The target is the bacterial ribonuclease VapC: MIILDTNVLSEFMRPKPAPVVLTWAAKYPATDLFTTAITEAEIFLGIELLSKGKRREGLLAAAEAMFAEDLAGRVLGFDSEAARVYSRIAAERRSLGKPISHAEAQIAAIARVRGAKLATRNVSDFVDCSLEIVDPWNEP

The starting binder is a nanobody, numbered sequentially along its chain: DVQLQASGGGSVQAGGSLRLSCVASQNISGFRLMGWYRQVPGSQRERVALIHREVTIYAGSVEGRFTISRDNAKNSIYLQMNNLKPEDSAVYYCRAGLLGSYWGQGTQVTVSS

Predicted structure:
């Protein structure tokens, strides 16, 4: 199980995604690749903040199809077990003087509860979260 | 859910050309990652070509000879295979979906000397 962070999933929505990210994703069957409702919220928020027009409409239609079809059954929620793990991650990071954002701590908690890898470009944001981290841009 | 139908395989002499087609049962417009893979008996499937939006990627063994393309209006991708070699003989599979495991049925390509 690999959880895709917002920056990884958003790369596929760009006009010219990085080839290394495409070839990385192509190594896995769909049943291995997941995301979170936190990432879903971030993607749709980013679209809502765009100016009205054809670009916004196209991105909205693409994101709706991606979450309803390509990721059907593979969007993980933030449940009570993850909430307890979240509180520990956030408290530990705060005690180290390296606070983590709410969204990042929620994603990290979901990944830890599932024993999943986290795919992200922002490896440093997840340091000391007791996670296996994959960077699709820098993996051989 | 998504059905993929591959066609265009057959027998050809070395140096010849074939065009493979893969038709999807639903809309492939937008940012769906699609591609062609091939498999010889006793080996793993190998990636031949990928297409996603404006980006195409080829295996080194086919670069310059094979061209992947898509026609969103026909929900189709294509593999134009030129200057075919006996080493290109395999069952060819199409794949669709951003993170997808939608596979087409294979189409046999046989290249004779």
């Amino acid at each position: 199980m690999i959880i895709l962070d917002t920056n990884v999933l958003s790369e596929f929505m760009r006009p010219k995604p990085a080839p290394v990210v495409l070839t990385w994703a192509a190594k896995y069957p769909a049943t291995d690749l997941f995301t979170t409702a936190i990432t879903e919220a971030e993607i749709f928020l980013g679209i809502e903040l765009l100016s009205k027009g054809k670009r916004r409409e196209g991105l909205l239609a693409a994101a709706e199809a991606m979450f309803a079809e390509d990721l059907a059954g593979r969007v993980l929620g933030f449940d009570s077990e993850a909430a307890r793990v979240y509180s520990r991650i956030a408290a530990e990071r705060r005690s180290l003087g390296k606070p983590i954002s709410h969204a990042e701590a929620q994603i990290a908690a979901i990944a830890r509860v599932r024993g999943a890898k986290l795919a992200t470009r922002n490896v440093s944001d997840f340091v000391d979260c007791s996670l296996e981290i994959v960077d699709p841009w820098n993996e051989p | 859910d998504v059905q993929l139908q591959a066609s265009g395989g057959g027998s050809v002499q070395a140096g010849g050309s074939l065009r493979l087609s893969c038709v999807a049962s639903q809309n492939i417009s937008g940012f769906r990652l699609m591609g062609w893979y091939r498999q010889v008996p006793g080996s793993q499937r190998e990636r031949v070509a990928l297409i996603h939006r404006e980006v195409t990627i080829y295996a080194g063994s086919v670069e310059g000879r094979f061209t992947i393309s898509r026609d969103n209006a026909k929900n189709s991708i294509y593999l134009q295979m030129n200057n075919l070699k006996p080493e290109d003989s395999a069952v060819y599979y199409c794949r669709a979906g951003l993170l997808g495991s939608y596979w087409g049925q294979g189409t046999q390509v046989t290249v004779s000397s």

All structures and binding effects here come from computation rather than measurement.

Problem. Binder R32 and Y102 only graze target D70 and E69, respectively. What does R32→Y + Y102→W do?

Solution. Predicted binding is improved, and this mutant becomes the current lead. Neither new ring makes a steady target contact, so the contacts do not explain the gain, and neither mutation can be credited alone.

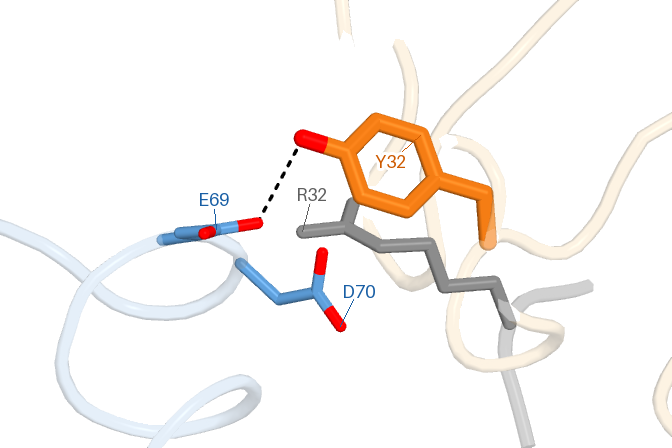
R32→Y near target E69 and D70, with the old side chain gray, the new one orange and target residues blue. Throughout, dashed lines are the polar contacts of just the one model drawn; some don't hold up in repeat predictions, and the text doesn't count them.

Problem. Binder L50 rests on target A26, while binder R95 hydrogen-bonds to the backbone of target A26 and Y28. How does L50→I + R95→Y fare?

Solution. Predicted binding is greatly reduced, and no reliable pose emerges. Tyrosine probably cannot reproduce arginine's bonds to backbone carbonyls, although the change at 50 may contribute.

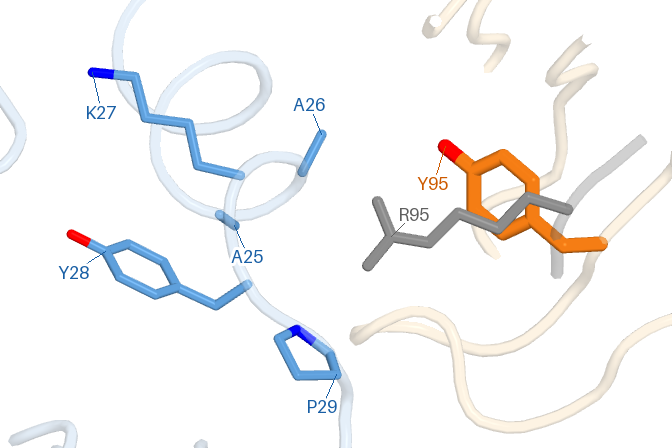
R95→Y beside target A26, K27 and Y28.

Problem. Binder L98 lies against target M66 and D70. What if it changes along with the backbone-binding arginine, in R95→Y + L98→K?

Solution. Predicted binding is sharply reduced. The binder cannot be placed with confidence. Both mutants lacking R95 fare badly, which suggests that it matters, but neither isolates it.

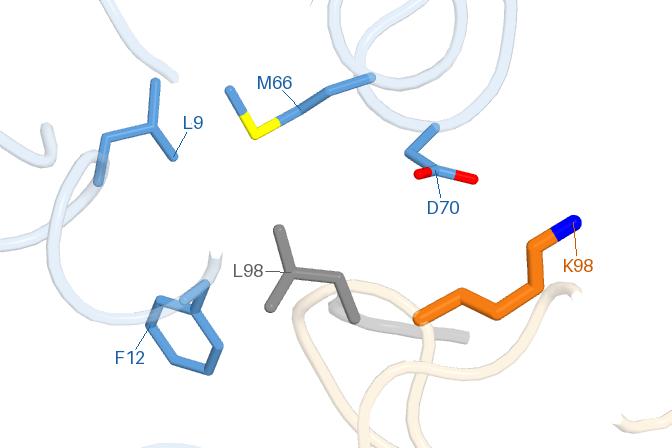
L98→K among target L9, F12, M66 and D70.

Problem. Binder L98 touches target M66 and D70, and its neighbor L99 touches target D70 and L71. What follows from L98→M + L99→S?

Solution. Predicted binding is reduced. M98 reaches target L4, L9, F12 and D70, bonding to D70 through its own backbone. S99 meets target A30 and L33, and the binder's own L33 gains target L22. A small polar serine may fill this greasy patch too poorly for the added contacts to compensate.

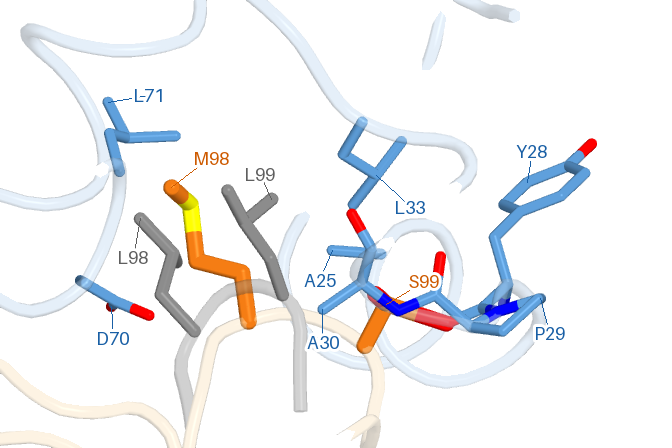
L98→M + L99→S near target A30, L33, D70 and L71.

Problem. Binder H52 hydrogen-bonds to the backbone of target F12 and sits against P17 and L22. What is the effect of H52→N?

Solution. This mutation alone greatly reduces predicted binding, leaving no trustworthy pose. Asparagine can also donate a hydrogen bond, so the reach and shape of the histidine ring probably matter.

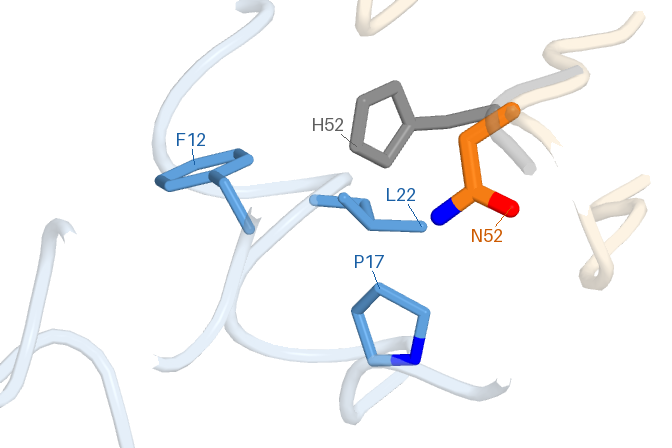
H52→N, laid onto the earlier pose, with target F12, P17 and L22.

Problem. Binder V55 contacts target K16 and L22. Does V55→T make a difference?

Solution. Predicted binding is strongly reduced, and the pose becomes uncertain. Threonine has nearly valine's shape but trades a methyl for a hydroxyl, which likely sits poorly against leucine and the carbon chain of lysine.

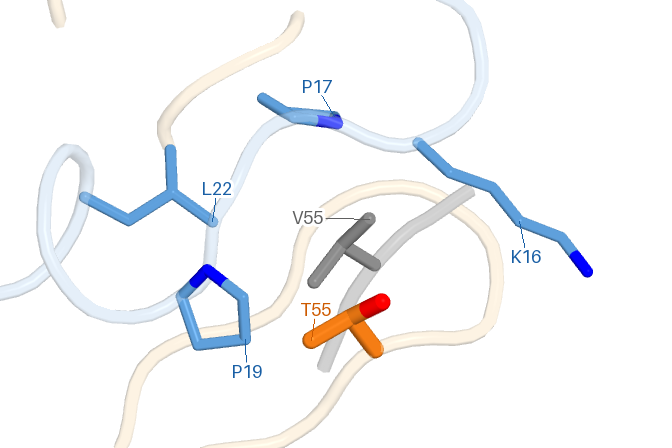
V55→T beside target K16, P17, P19 and L22.

Problem. Binder Y32 has no stable partner, whereas L99 leans on target D70 and L71. What should we expect of Y32→E + L99→V?

Solution. Predicted binding is greatly reduced, with no dependable pose. The shorter valine may lose packing, or glutamate may be repelled by target E69 and D70.

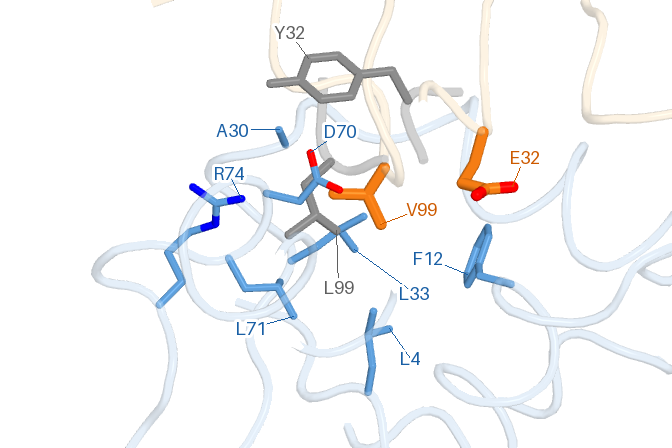
Y32→E + L99→V with target F12, A30, D70 and L71.

Problem. Binder L98 meets target M66 and D70, and binder S101 just brushes target A30. How about L98→E + S101→M?

Solution. There is a large reduction in predicted binding, and the complex cannot be modelled confidently. A negative charge beside target D70 is a plausible cause, though the bulkier residue at 101 could also interfere.

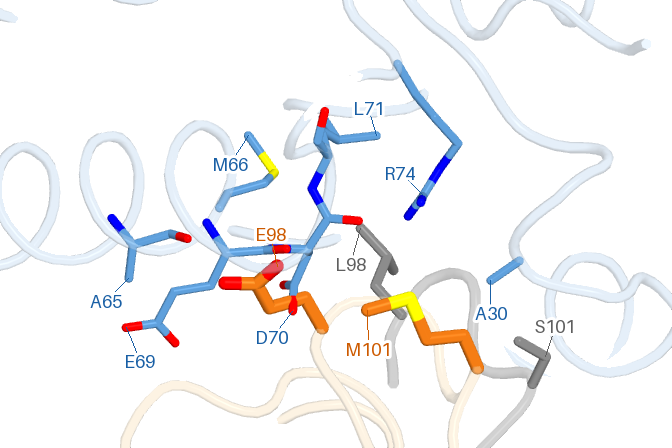
L98→E + S101→M, laid onto the earlier pose, near target A30, M66, E69 and D70.

Problem. Binder F31 makes no lasting contact with the target. What happens with F31→K?

Solution. Predicted binding is reduced. K31 finds no steady partner either, but binder L99 gains target L4 while binder L50 loses target A26. The effect seems indirect, perhaps passing through the shape of the loop.

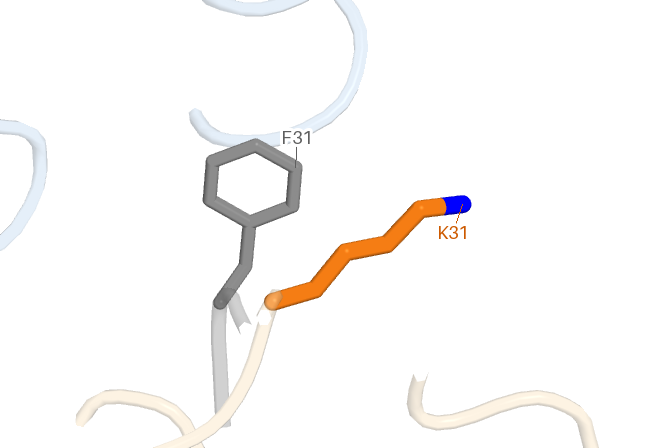
F31→K, with the old binder laid onto the new pose and no target residue close enough to draw.

Problem. Binder L33 rests on target A26, and binder E54 skims target K16. Where does L33→I + E54→K take us?

Solution. Predicted binding is sharply reduced, and no convincing pose is found. Lysine may repel target K16, and isoleucine branches differently from leucine, but their effects cannot be separated here.

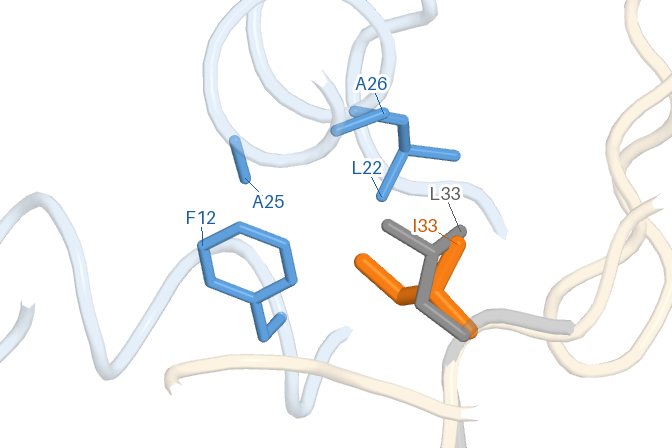
L33→I, laid onto the earlier pose, with target F12, L22, A25 and A26.

Problem. Binder H52 combines a bond to the backbone of target F12 with packing against P17 and L22. What does H52→I bring?

Solution. Predicted binding is greatly reduced, with the binder's placement unresolved. Isoleucine offers packing but no side-chain hydrogen bond. Taken with the asparagine mutant, this suggests that the site needs both the ring and its polarity.

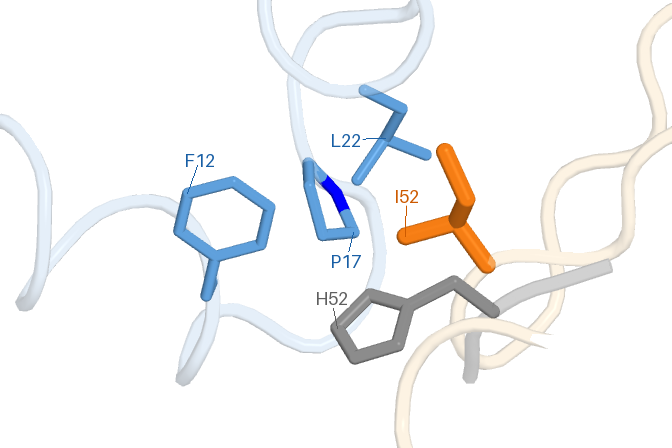
H52→I, laid onto the earlier pose, beside target F12, P17 and L22.

Problem. Return to binder F31, which lacks a steady target partner. How does F31→L compare with the current lead?

Solution. It reduces predicted binding. L31 makes no stable contact, although binder E54 gains a salt bridge to target K16. The contacts do not explain the loss, but with lysine and leucine both falling short, the aromatic ring may support the loop.

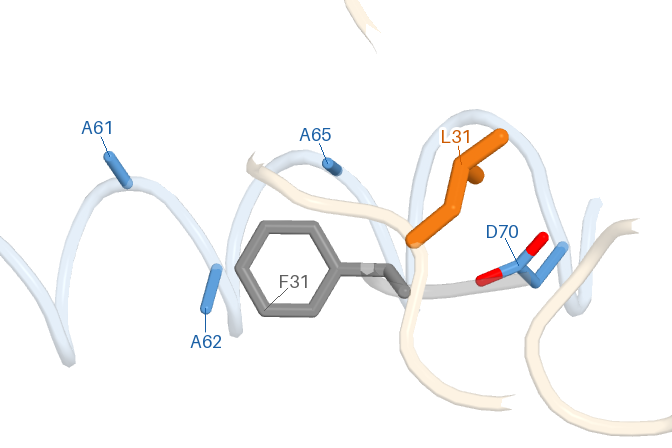
F31→L near target A61, A62, A65 and D70.

Problem. Binder L99 sits against target D70 and L71. What comes of introducing a ring with L99→F?

Solution. Predicted binding is reduced. F99 touches target L4, F12, A25, A30, L33 and L71 and forms a backbone-to-backbone hydrogen bond with A30. However, binder L50 loses target A26, and R95 loses its bonds to the target backbone. Accommodating the ring apparently costs more elsewhere than it gains locally.

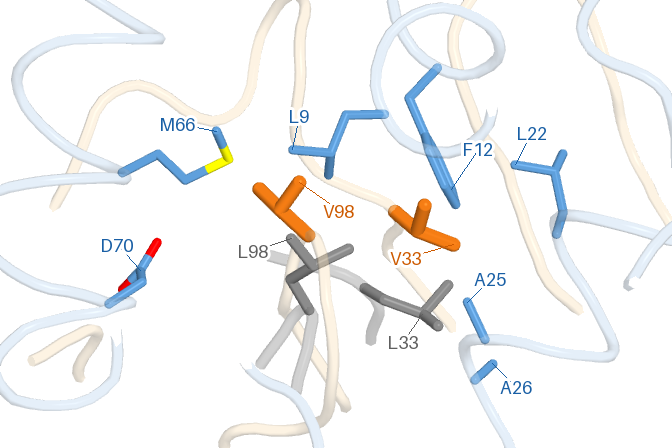
L98→V + L33→V among target F12, A26, M66 and D70.

Problem. A separate mutant shortens binder L33, which contacts target A26, and binder L98, which contacts target M66 and D70. What does L33→V + L98→V do?

Solution. Predicted binding is strongly reduced, and there is no reliable pose. Valine may fall short of the target at either position.

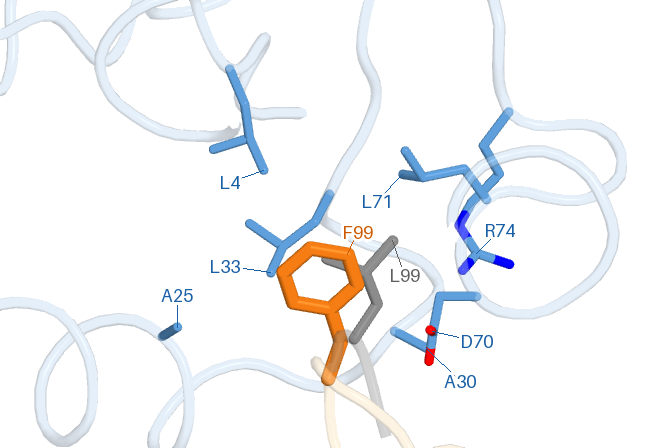
The earlier L99→F mutation among target L4, A25, A30, L33 and L71.

Problem. Binder L33 touches target A26, and binder L99 touches target D70 and L71. How does L33→I + L99→A fare?

Solution. Predicted binding is reduced. I33 now meets target F12 and L22, and binder F31 reaches target M66, but A99 only grazes target A30. Lost bulk at 99 is a likely cause, though it is not isolated.

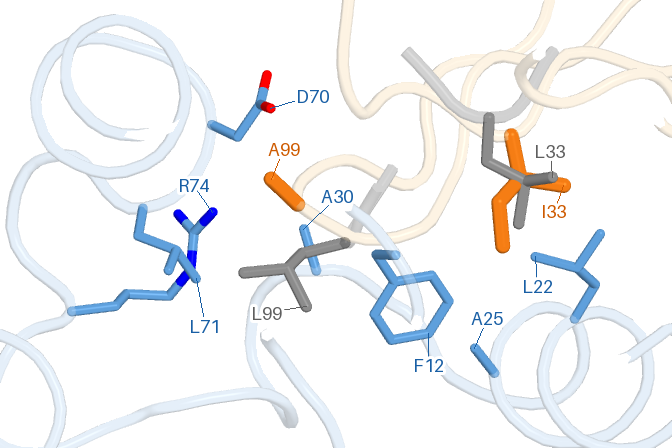
L33→I + L99→A with target F12, L22, A30, D70 and L71.

Problem. Binder V55 lies on target K16 and L22, and binder L99 on target D70 and L71. What about V55→I + L99→K?

Solution. Predicted binding is greatly reduced, without a credible pose. Lysine may bury a charge near target L71, or isoleucine may crowd the space that valine fills.

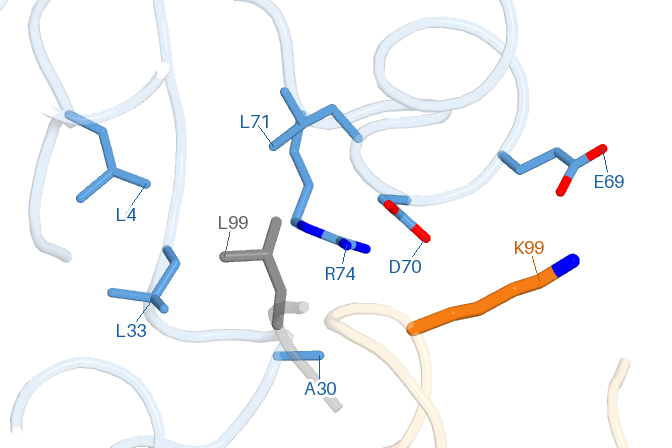
L99→K, laid onto the earlier pose, near target D70, L71 and R74.

Problem. Binder L98 rests against target M66 and D70. What is the result of L98→Q?

Solution. Predicted binding is greatly improved, and this mutant becomes the current lead. Q98 contacts target A65, M66 and D70, and its backbone hydrogen-bonds to D70. The backbones of binder G100 and S101 also bond to D70, and binder L33 gains target A25. Neutral, polar glutamine probably suits this partly acidic surface and lets the CDR3 loop settle around the aspartate.

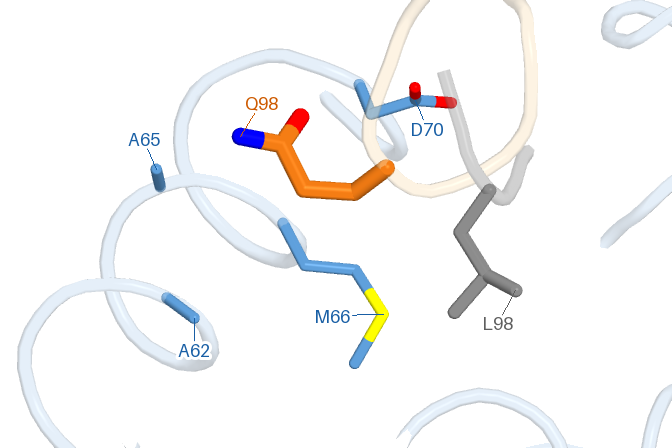
L98→Q, with the old binder laid onto the new pose, beside target A62, A65, M66 and D70.

The best design carries R32→Y + L98→Q + Y102→W. Its predicted binding is greatly improved over the start, and its interface is modelled with moderate confidence. Its sequence is: DVQLQASGGGSVQAGGSLRLSCVASQNISGFYLMGWYRQVPGSQRERVALIHREVTIYAGSVEGRFTISRDNAKNSIYLQMNNLKPEDSAVYYCRAGQLGSWWGQGTQVTVSS

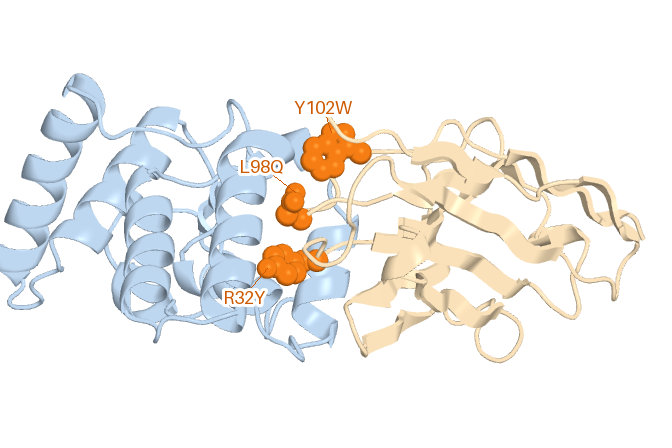
The final complex, with the target pale blue, the binder pale orange and the mutated side chains as orange spheres.

The predictions favor a binder that anchors to the target's backbone, with histidine at 52 for target F12 and arginine at 95 for target A26 and Y28. Around these anchors they favor aliphatic side chains, with binder L33, L50, V55 and I57 covering the target helix from P19 to A26.

In CDR3 they favor glutamine at 98 and leucine at 99, with the backbone from 98 to 101 bonding to target D70. Aromatic residues suit binder positions 31, 32 and 102. In the final model Y32 meets target F12 and M13, and W102 meets target E69 and D70, though these rings arrive only as a pair.

The predictions argue against replacing binder H52 or F31, adding a hydroxyl at 55, or placing phenylalanine at 99. Less certainly, because the mutations come in pairs, they also disfavor losing R95, shrinking L99, or putting a charge at 98 or 99.